# Side-chain substitutions in a minibinder against a staphylococcal MarR regulator

The target is a MarR family winged helix-turn-helix transcriptional regulator from Staphylococcus.

Target sequence: MSDFNLRDLPDDNTLLRYEKQFEYADVTSIELCLQLLTTAKKVTESYNHFFFKHGLSLSKFNLLMLLYRDPDKDISPSELAKKAGISRGTVTGLLDSLEKSNYVKRVYNSTDRRKITISLTDKGSQNLTELLPSHYKKTTDLFNNIKKKDKENLKSMLNEIYNTTSIFYEEEN

Starting binder sequence: SKKEEELKLILARYFTTSSPYFGIDDVELAMEIYKKNPGSDKEKLIEKAREYYSSSEEVKDFVNSFVELMLKAIKEFEENQ

Modelled complex:
């Protein structure tokens, strides 16, 4: 009986071995996941750079946009944290910075002084409306080399991936 | 000064590549803290940052993130000197 010698093989042969050795391994899916994560990081860093040049950060911009959408709505720091998907403490730190820059203000609720709501100042609103055209232009240009149908397909595929992430939260018996 | 602008650029790079939280006002804060507290350790810098941000326990991780990036920038800046 001849021995099959399993020696360290070149990277291409190793990749082929992984597909054969691991029943559920799909190299294309593994590569796509890495590409998705890397691209998301690069896009985030690029937006951080853009907002930095406008006196903001991505998270500060997101908080200002939440306030901008419904300017007459009384929104609390806790509601901001929930909508932004970040911790209450992070919102507090961001609001401290935004308030010192006079972009937002903390307002006591007229019927319950124990409640604090957040509103845009005139400076915050003006800063935001001045940067929005450039922001939307940059976002549009980011996808300019992708055909409309491919953008629609990509959106659908990203939504499917997003919904499938629930597999990571399933209990094992 | 030239050295101040160099540190400001390094801070901006760390703040924009490592976190979505900090903008130019936070860089200016880091510059002020550095100038007024030369040679300070991490605990002292946290104390100074909490004078600007809230001192409440809920902002602990936010302030720690700020100081950690600040220290990385300062280390690179001082190694360039």

All structures, and all gains, losses and ties in binding, are computed rather than measured.

## 1. Thr16→Gly and Pro20→Met

Against the starting design, the Thr16→Gly, Pro20→Met variant roughly ties on predicted affinity. Glycine gives up packing against target Phe52 but keeps the backbone hydrogen bond to Asn48. Methionine reaches target Thr44 while losing a backbone bond to Leu58. These changes may offset each other, and the starting design remains the current lead.

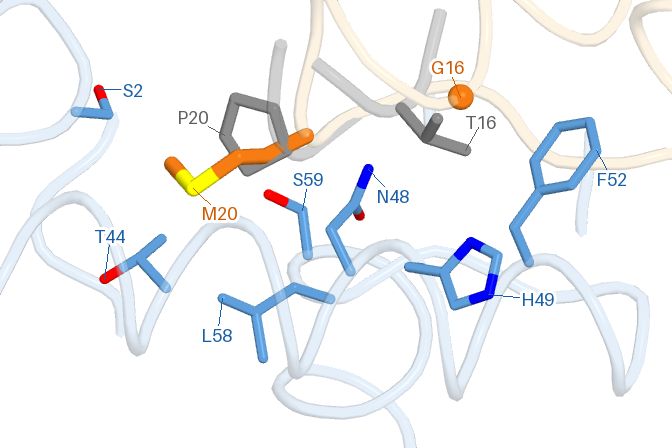
Pro20→Met and Thr16→Gly near target Thr44, Asn48, Phe52 and Leu58, with old side chains gray, new ones orange and target residues blue. Only one of the repeated predictions is pictured each time, with dashes for its possible hydrogen bonds; the text counts only contacts that most of the models share.

## 2. Ser19→Thr and Asp25→Tyr

Were the binder to take on Ser19→Thr and Asp25→Tyr, the expected result would be essentially no change in binding. Threonine, like serine, bonds to target Asn48 through its backbone. Tyrosine trades a hydrogen bond to target Ser101 for packing against Gly55 and Ser101, while binder Pro20 loses its backbone bond to target Leu58. Neither substitution is kept.

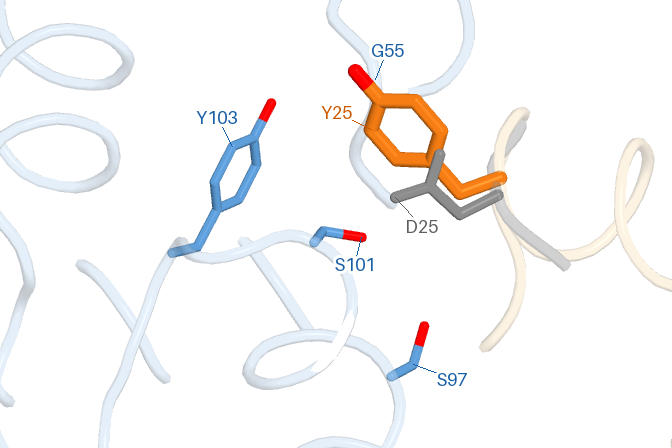
Asp25→Tyr beside target Gly55, Ser97, Ser101 and Tyr103.

## 3. Ile24→Asp

The binder is modified through Ile24→Asp, and its predicted affinity holds steady. Aspartate still touches target Phe52 but leaves Gly55. Next door, binder Asp25 gains a salt bridge to target Lys60 and a hydrogen bond to Ser97, perhaps compensating for the lost nonpolar surface. The current lead stands.

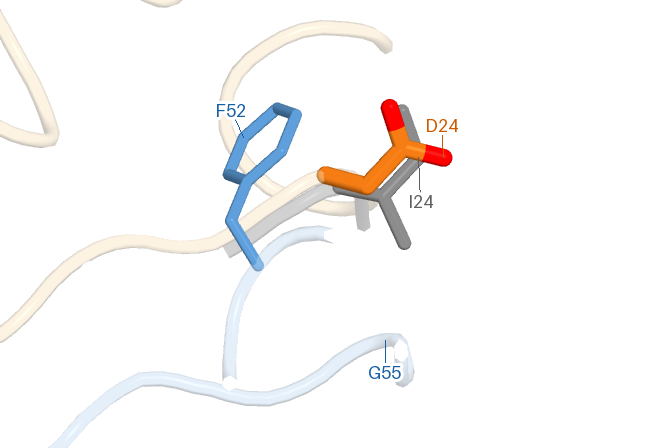
Ile24→Asp with target Phe52 and Gly55.

## 4. Tyr53→Ser and Phe62→Trp

Put simply, Tyr53→Ser with Phe62→Trp is predicted to make this binder stick less tightly. In the current lead, Tyr53 only grazes the target, whereas Phe62 rests on target Thr90, Gly93 and Leu94. The variant cannot be placed reliably, so its contacts are unknown. Tryptophan may be too bulky, or the binder's third helix may need its tyrosine.

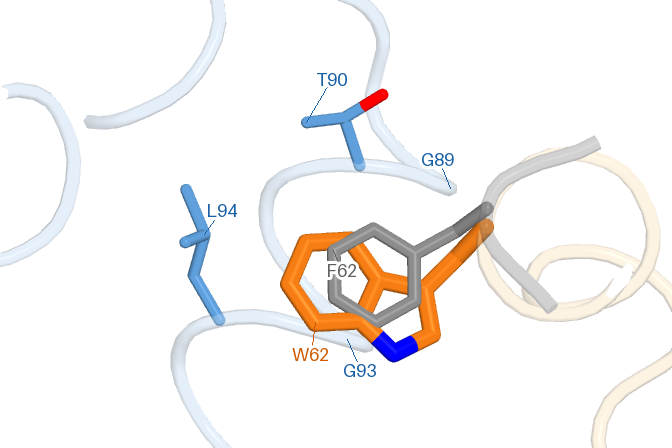
Phe62→Trp with target Gly89, Thr90, Gly93 and Leu94.

## 5. Glu58→Asp and Phe62→Met

Computed binding strength for the Glu58→Asp, Phe62→Met variant seems far lower than for the current lead. Binder Glu58 ordinarily forms a salt bridge with target Arg88, hydrogen-bonds to Thr92 and packs against Gly89 and Thr92. The shorter aspartate may not reach, and methionine lacks phenylalanine's flat face. No dependable bound structure emerges, and the loss cannot be apportioned.

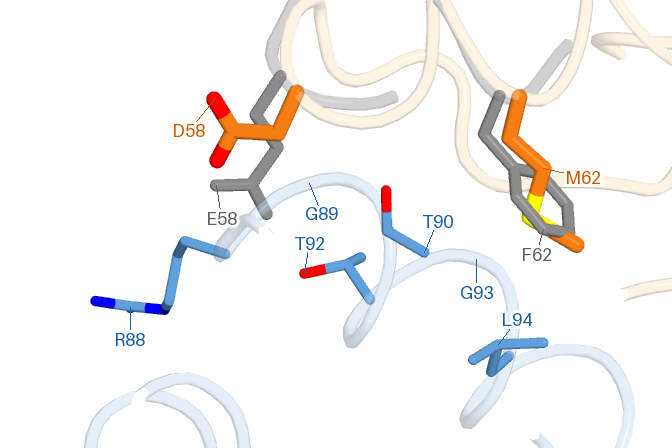
Phe62→Met and Glu58→Asp near target Arg88, Thr90, Thr92, Gly93 and Leu94.

## 6. Phe62→Leu

Against the current lead, the Phe62→Leu variant loses on predicted affinity. Leucine retains contact with target Gly93 but not Thr90 or Leu94. Glycine leaves a shallow hollow on a helix, and a phenyl ring apparently spans this one better than a smaller, branched side chain.

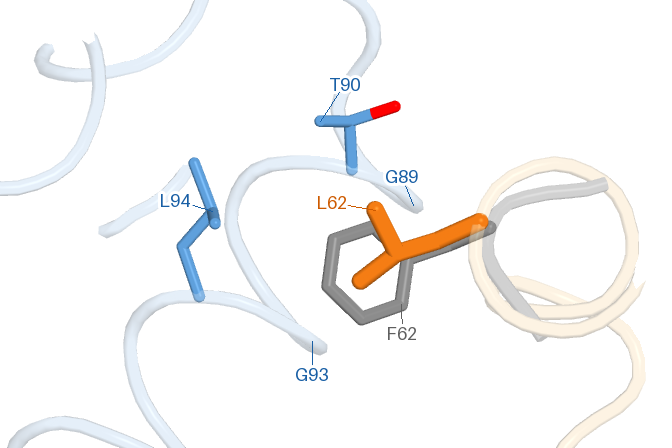
Phe62→Leu facing target Thr90, Gly93 and Leu94.

## 7. Ala12→Lys and Val59→Met

Were the binder to take on Ala12→Lys and Val59→Met, the predicted result would be weaker binding. Binder Ala12 sits against target Phe52, and binder Val59 against target Thr92. Longer side chains could crowd either site, but the variant's position on the target is too uncertain to tell.

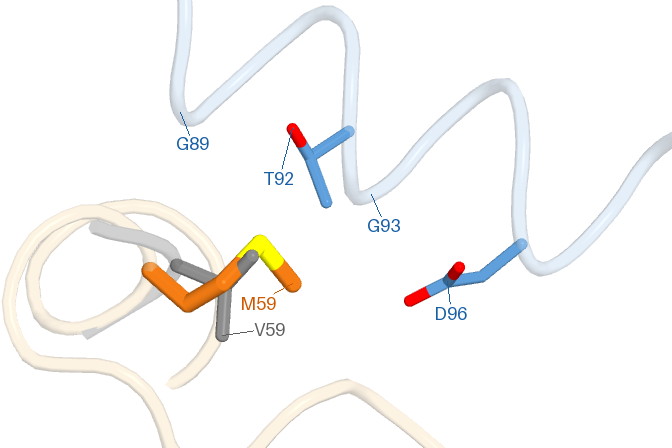
Val59→Met with target Gly89, Thr92, Gly93 and Asp96.

## 8. Ser19→Thr and Tyr53→Val

The binder is modified through Ser19→Thr and Tyr53→Val, and its computed affinity falls. No reliable complex is obtained. Threonine is tolerated in variant 2, which casts suspicion on valine without isolating it. Since binder Tyr53 merely brushes target Gly93, Asp96 and Ser97, its contacts explain little; β-branched valine may suit the helix poorly.

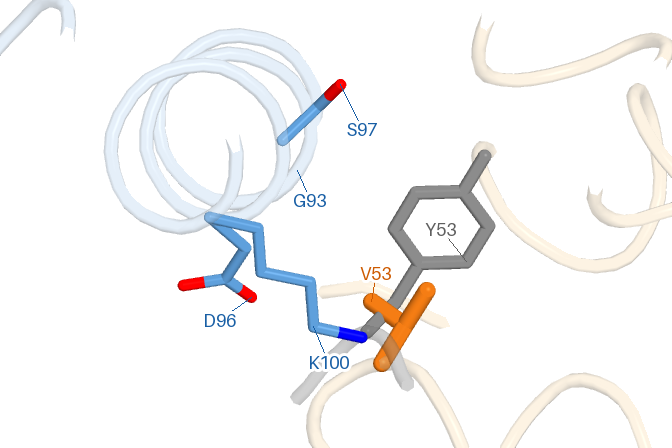
Tyr53→Val near target Gly93, Asp96, Ser97 and Lys100.

## 9. Asp25→Ser

Put simply, Asp25→Ser is expected to leave the binder sticking much as before. A hydrogen bond to target Ser101 gives way to one with Lys60, suggesting that this polar patch offers interchangeable partners. The starting design is still the current lead.

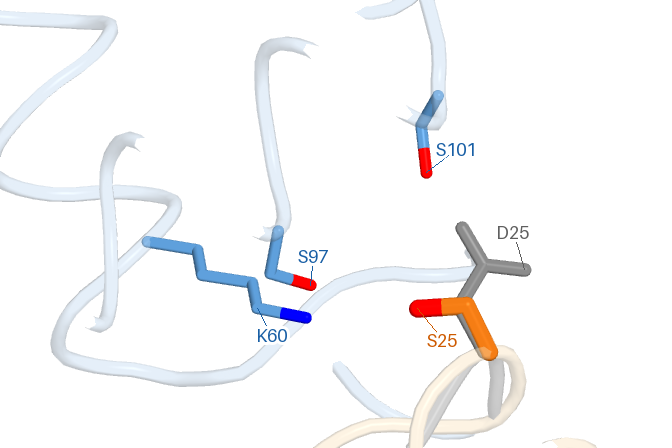
Asp25→Ser among target Lys60, Ser97 and Ser101.

## 10. Ser18→Asn and Tyr21→Asn

Predicted binding strength for the Ser18→Asn, Tyr21→Asn variant seems higher than for the current lead. Binder Asn21 keeps the backbone bond to target Ser57 and the contact with Leu94. It exchanges tyrosine's packing against target Ser59 and Thr90 for a hydrogen bond to Ser59, whose hydroxyl is a natural partner for an amide.

Binder residue 18, previously without a lasting contact, now skims target Ser2. Position 21 is thus the likelier contributor, though neither substitution is tested alone. Both are carried forward.

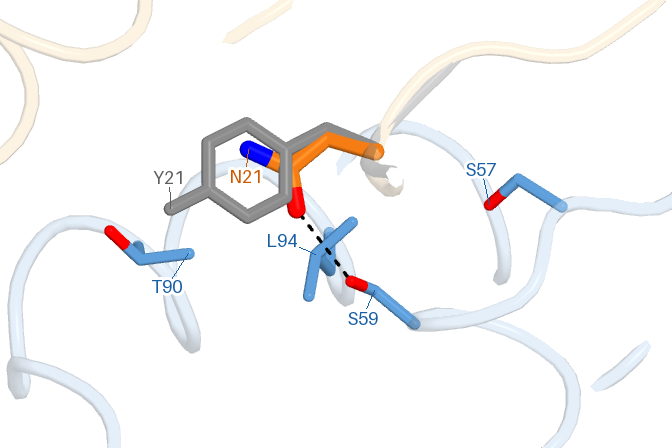
Tyr21→Asn with target Ser57, Ser59, Thr90 and Leu94.

## 11. Pro20→Glu and Val59→Leu

Against the current lead, the Pro20→Glu, Val59→Leu variant loses on modelled affinity. Glutamate preserves the backbone bonds and adds contact with target Thr44, while leucine adds target Gly93. Binder Ser54 gains a backbone bond to target Asp96, but binder Glu58 no longer packs against target Thr92. Crowding at position 59 would also fit variant 7, although losing proline's rigidity could contribute.

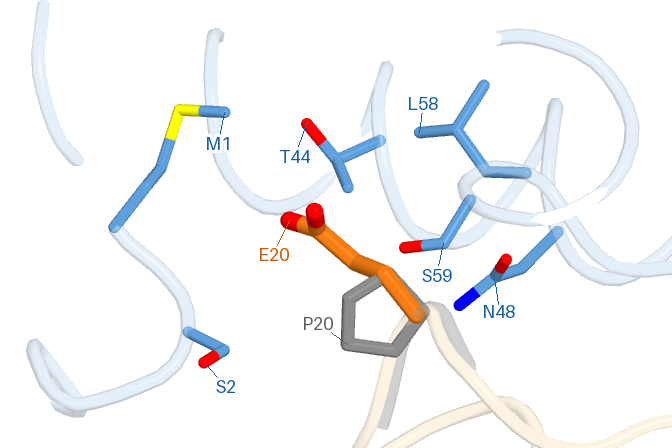
Pro20→Glu near target Thr44, Asn48, Leu58 and Ser59.

## 12. Ala12→Gly and Asp25→Ser

Were the binder to take on Ala12→Gly and Asp25→Ser, no appreciable change in binding would be expected. Glycine all but loses contact with target Phe52, and serine bonds to target Lys60 and Ser97 instead of Ser101. Either alanine's methyl group matters little or the new bonds compensate. The pair is not retained.

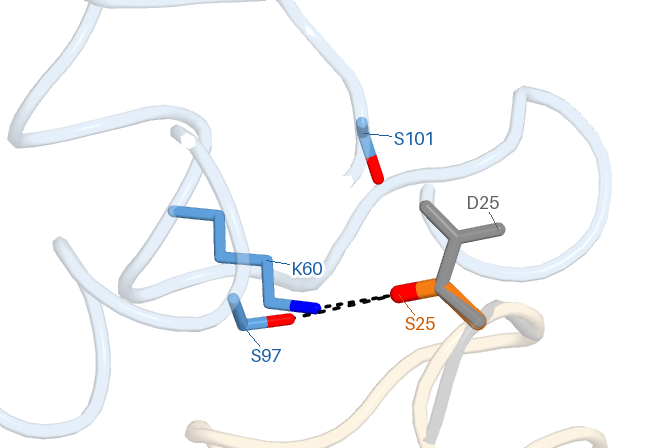
Asp25→Ser beside target Lys60, Ser97 and Ser101.

## 13. Glu32→Asp and Asp41→Ser

The binder is modified through Glu32→Asp and Asp41→Ser, and its predicted affinity rises. Neither position, in the second helix and the following loop, steadily touches the target before or after. The backbone bond from binder Ser54 to target Asp96 appears, but it also does so in variant 11, so contacts offer no clear explanation. Both substitutions join the current lead.

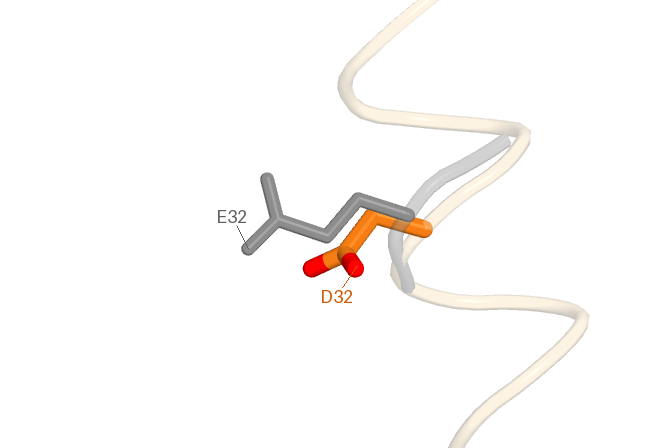
Glu32→Asp, with no target residue near enough to be drawn.

## 14. Ile24→Pro

Put simply, Ile24→Pro is predicted to make this binder stick more tightly. Proline lies against target Phe52 and Gly55 just as isoleucine does, so no new partner accounts for the gain. Its ring restricts the backbone and often suits a helix's first turn, so it may steady the start of the binder's second helix. It is carried forward.

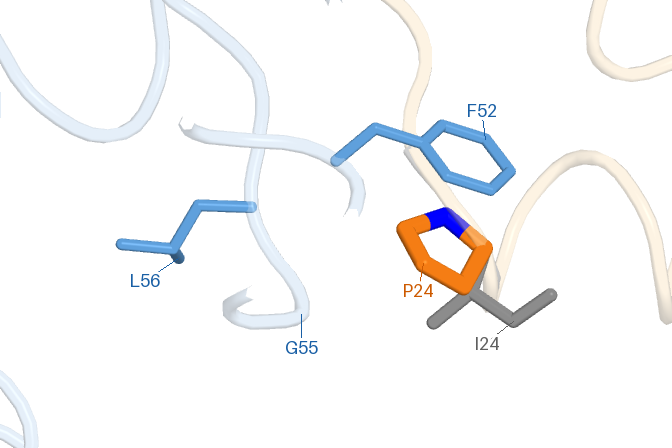
Ile24→Pro with target Phe52, Gly55 and Leu56.

## 15. Asn37→His and Glu68→Asp

Computed binding strength for the Asn37→His, Glu68→Asp variant seems level with the current lead. These binder sites, in a loop and the fourth helix, make no persistent target contact in either form. The current lead is unchanged.

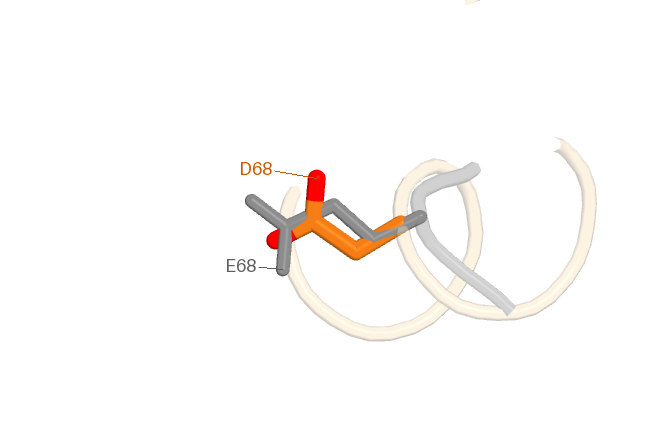
Glu68→Asp, with no target residue close enough to show.

## 16. Tyr52→Asp

Against the current lead, the Tyr52→Asp variant ties on predicted affinity. Binder Tyr52 lies against target Ser97 and Lys100, whereas aspartate forms a salt bridge with Lys100. Lysine offers both a hydrocarbon stem and a charged tip, and engaging either appears comparably useful. Tyrosine stays.

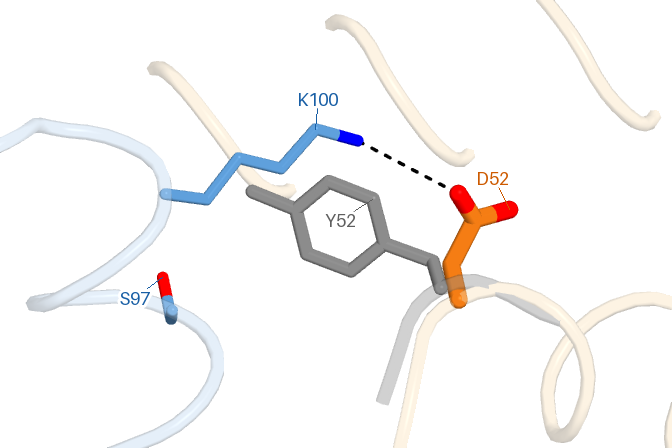
Tyr52→Asp beside target Ser97 and Lys100.

## 17. Pro24→Tyr

Were the binder to take on Pro24→Tyr, the expected result would be weaker binding. Tyrosine touches target Phe52 but not Gly55. Aspartate also loses Gly55 in variant 3 without a net penalty, so the missing backbone restraint or the added bulk may matter more. Proline stays.

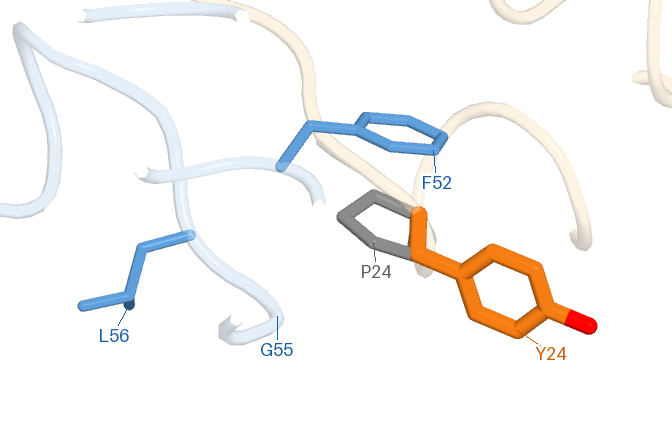
Pro24→Tyr with target Phe52, Gly55 and Leu56.

## The resulting design and the target's preferences

Variant 14 is the best overall. It carries Ser18→Asn, Tyr21→Asn, Ile24→Pro, Glu32→Asp and Asp41→Ser, and is predicted to bind far better than the starting design, with a confidently modelled interface.

Final binder sequence: SKKEEELKLILARYFTTNSPNFGPDDVELAMDIYKKNPGSSKEKLIEKAREYYSSSEEVKDFVNSFVELMLKAIKEFEENQ

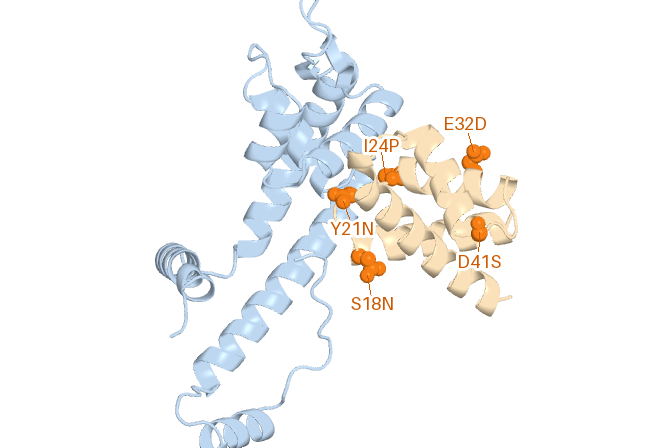
The final complex, with the target pale blue, the binder pale orange and side chains that differ from the start as orange spheres.

The predictions favor a binder whose backbone at positions 16 and 19–21 hydrogen-bonds to target Asn48 and Ser57–Ser59, with asparagine at 21 (tested alongside Asn18). Around target Phe52 sit binder Ala12, Thr16, Val27 and residue 24, where proline fares best. Binder Asp26 pairs with target Lys60, though it is never varied.

Along the target helix from Arg88 to Leu94, the predictions favor phenylalanine at binder position 62 and, on evidence from paired substitutions only, long, acidic glutamate at 58, compact valine at 59 and tyrosine at 53. Binder positions 25 and 52 accept either polar bonding or aromatic packing, and sites away from the interface can also help. The predictions argue against leucine at 62 and tyrosine in place of Pro24 and, less certainly, against other replacements of Phe62, shortening Glu58, enlarging Ala12 or Val59, and removing the ring of Tyr53.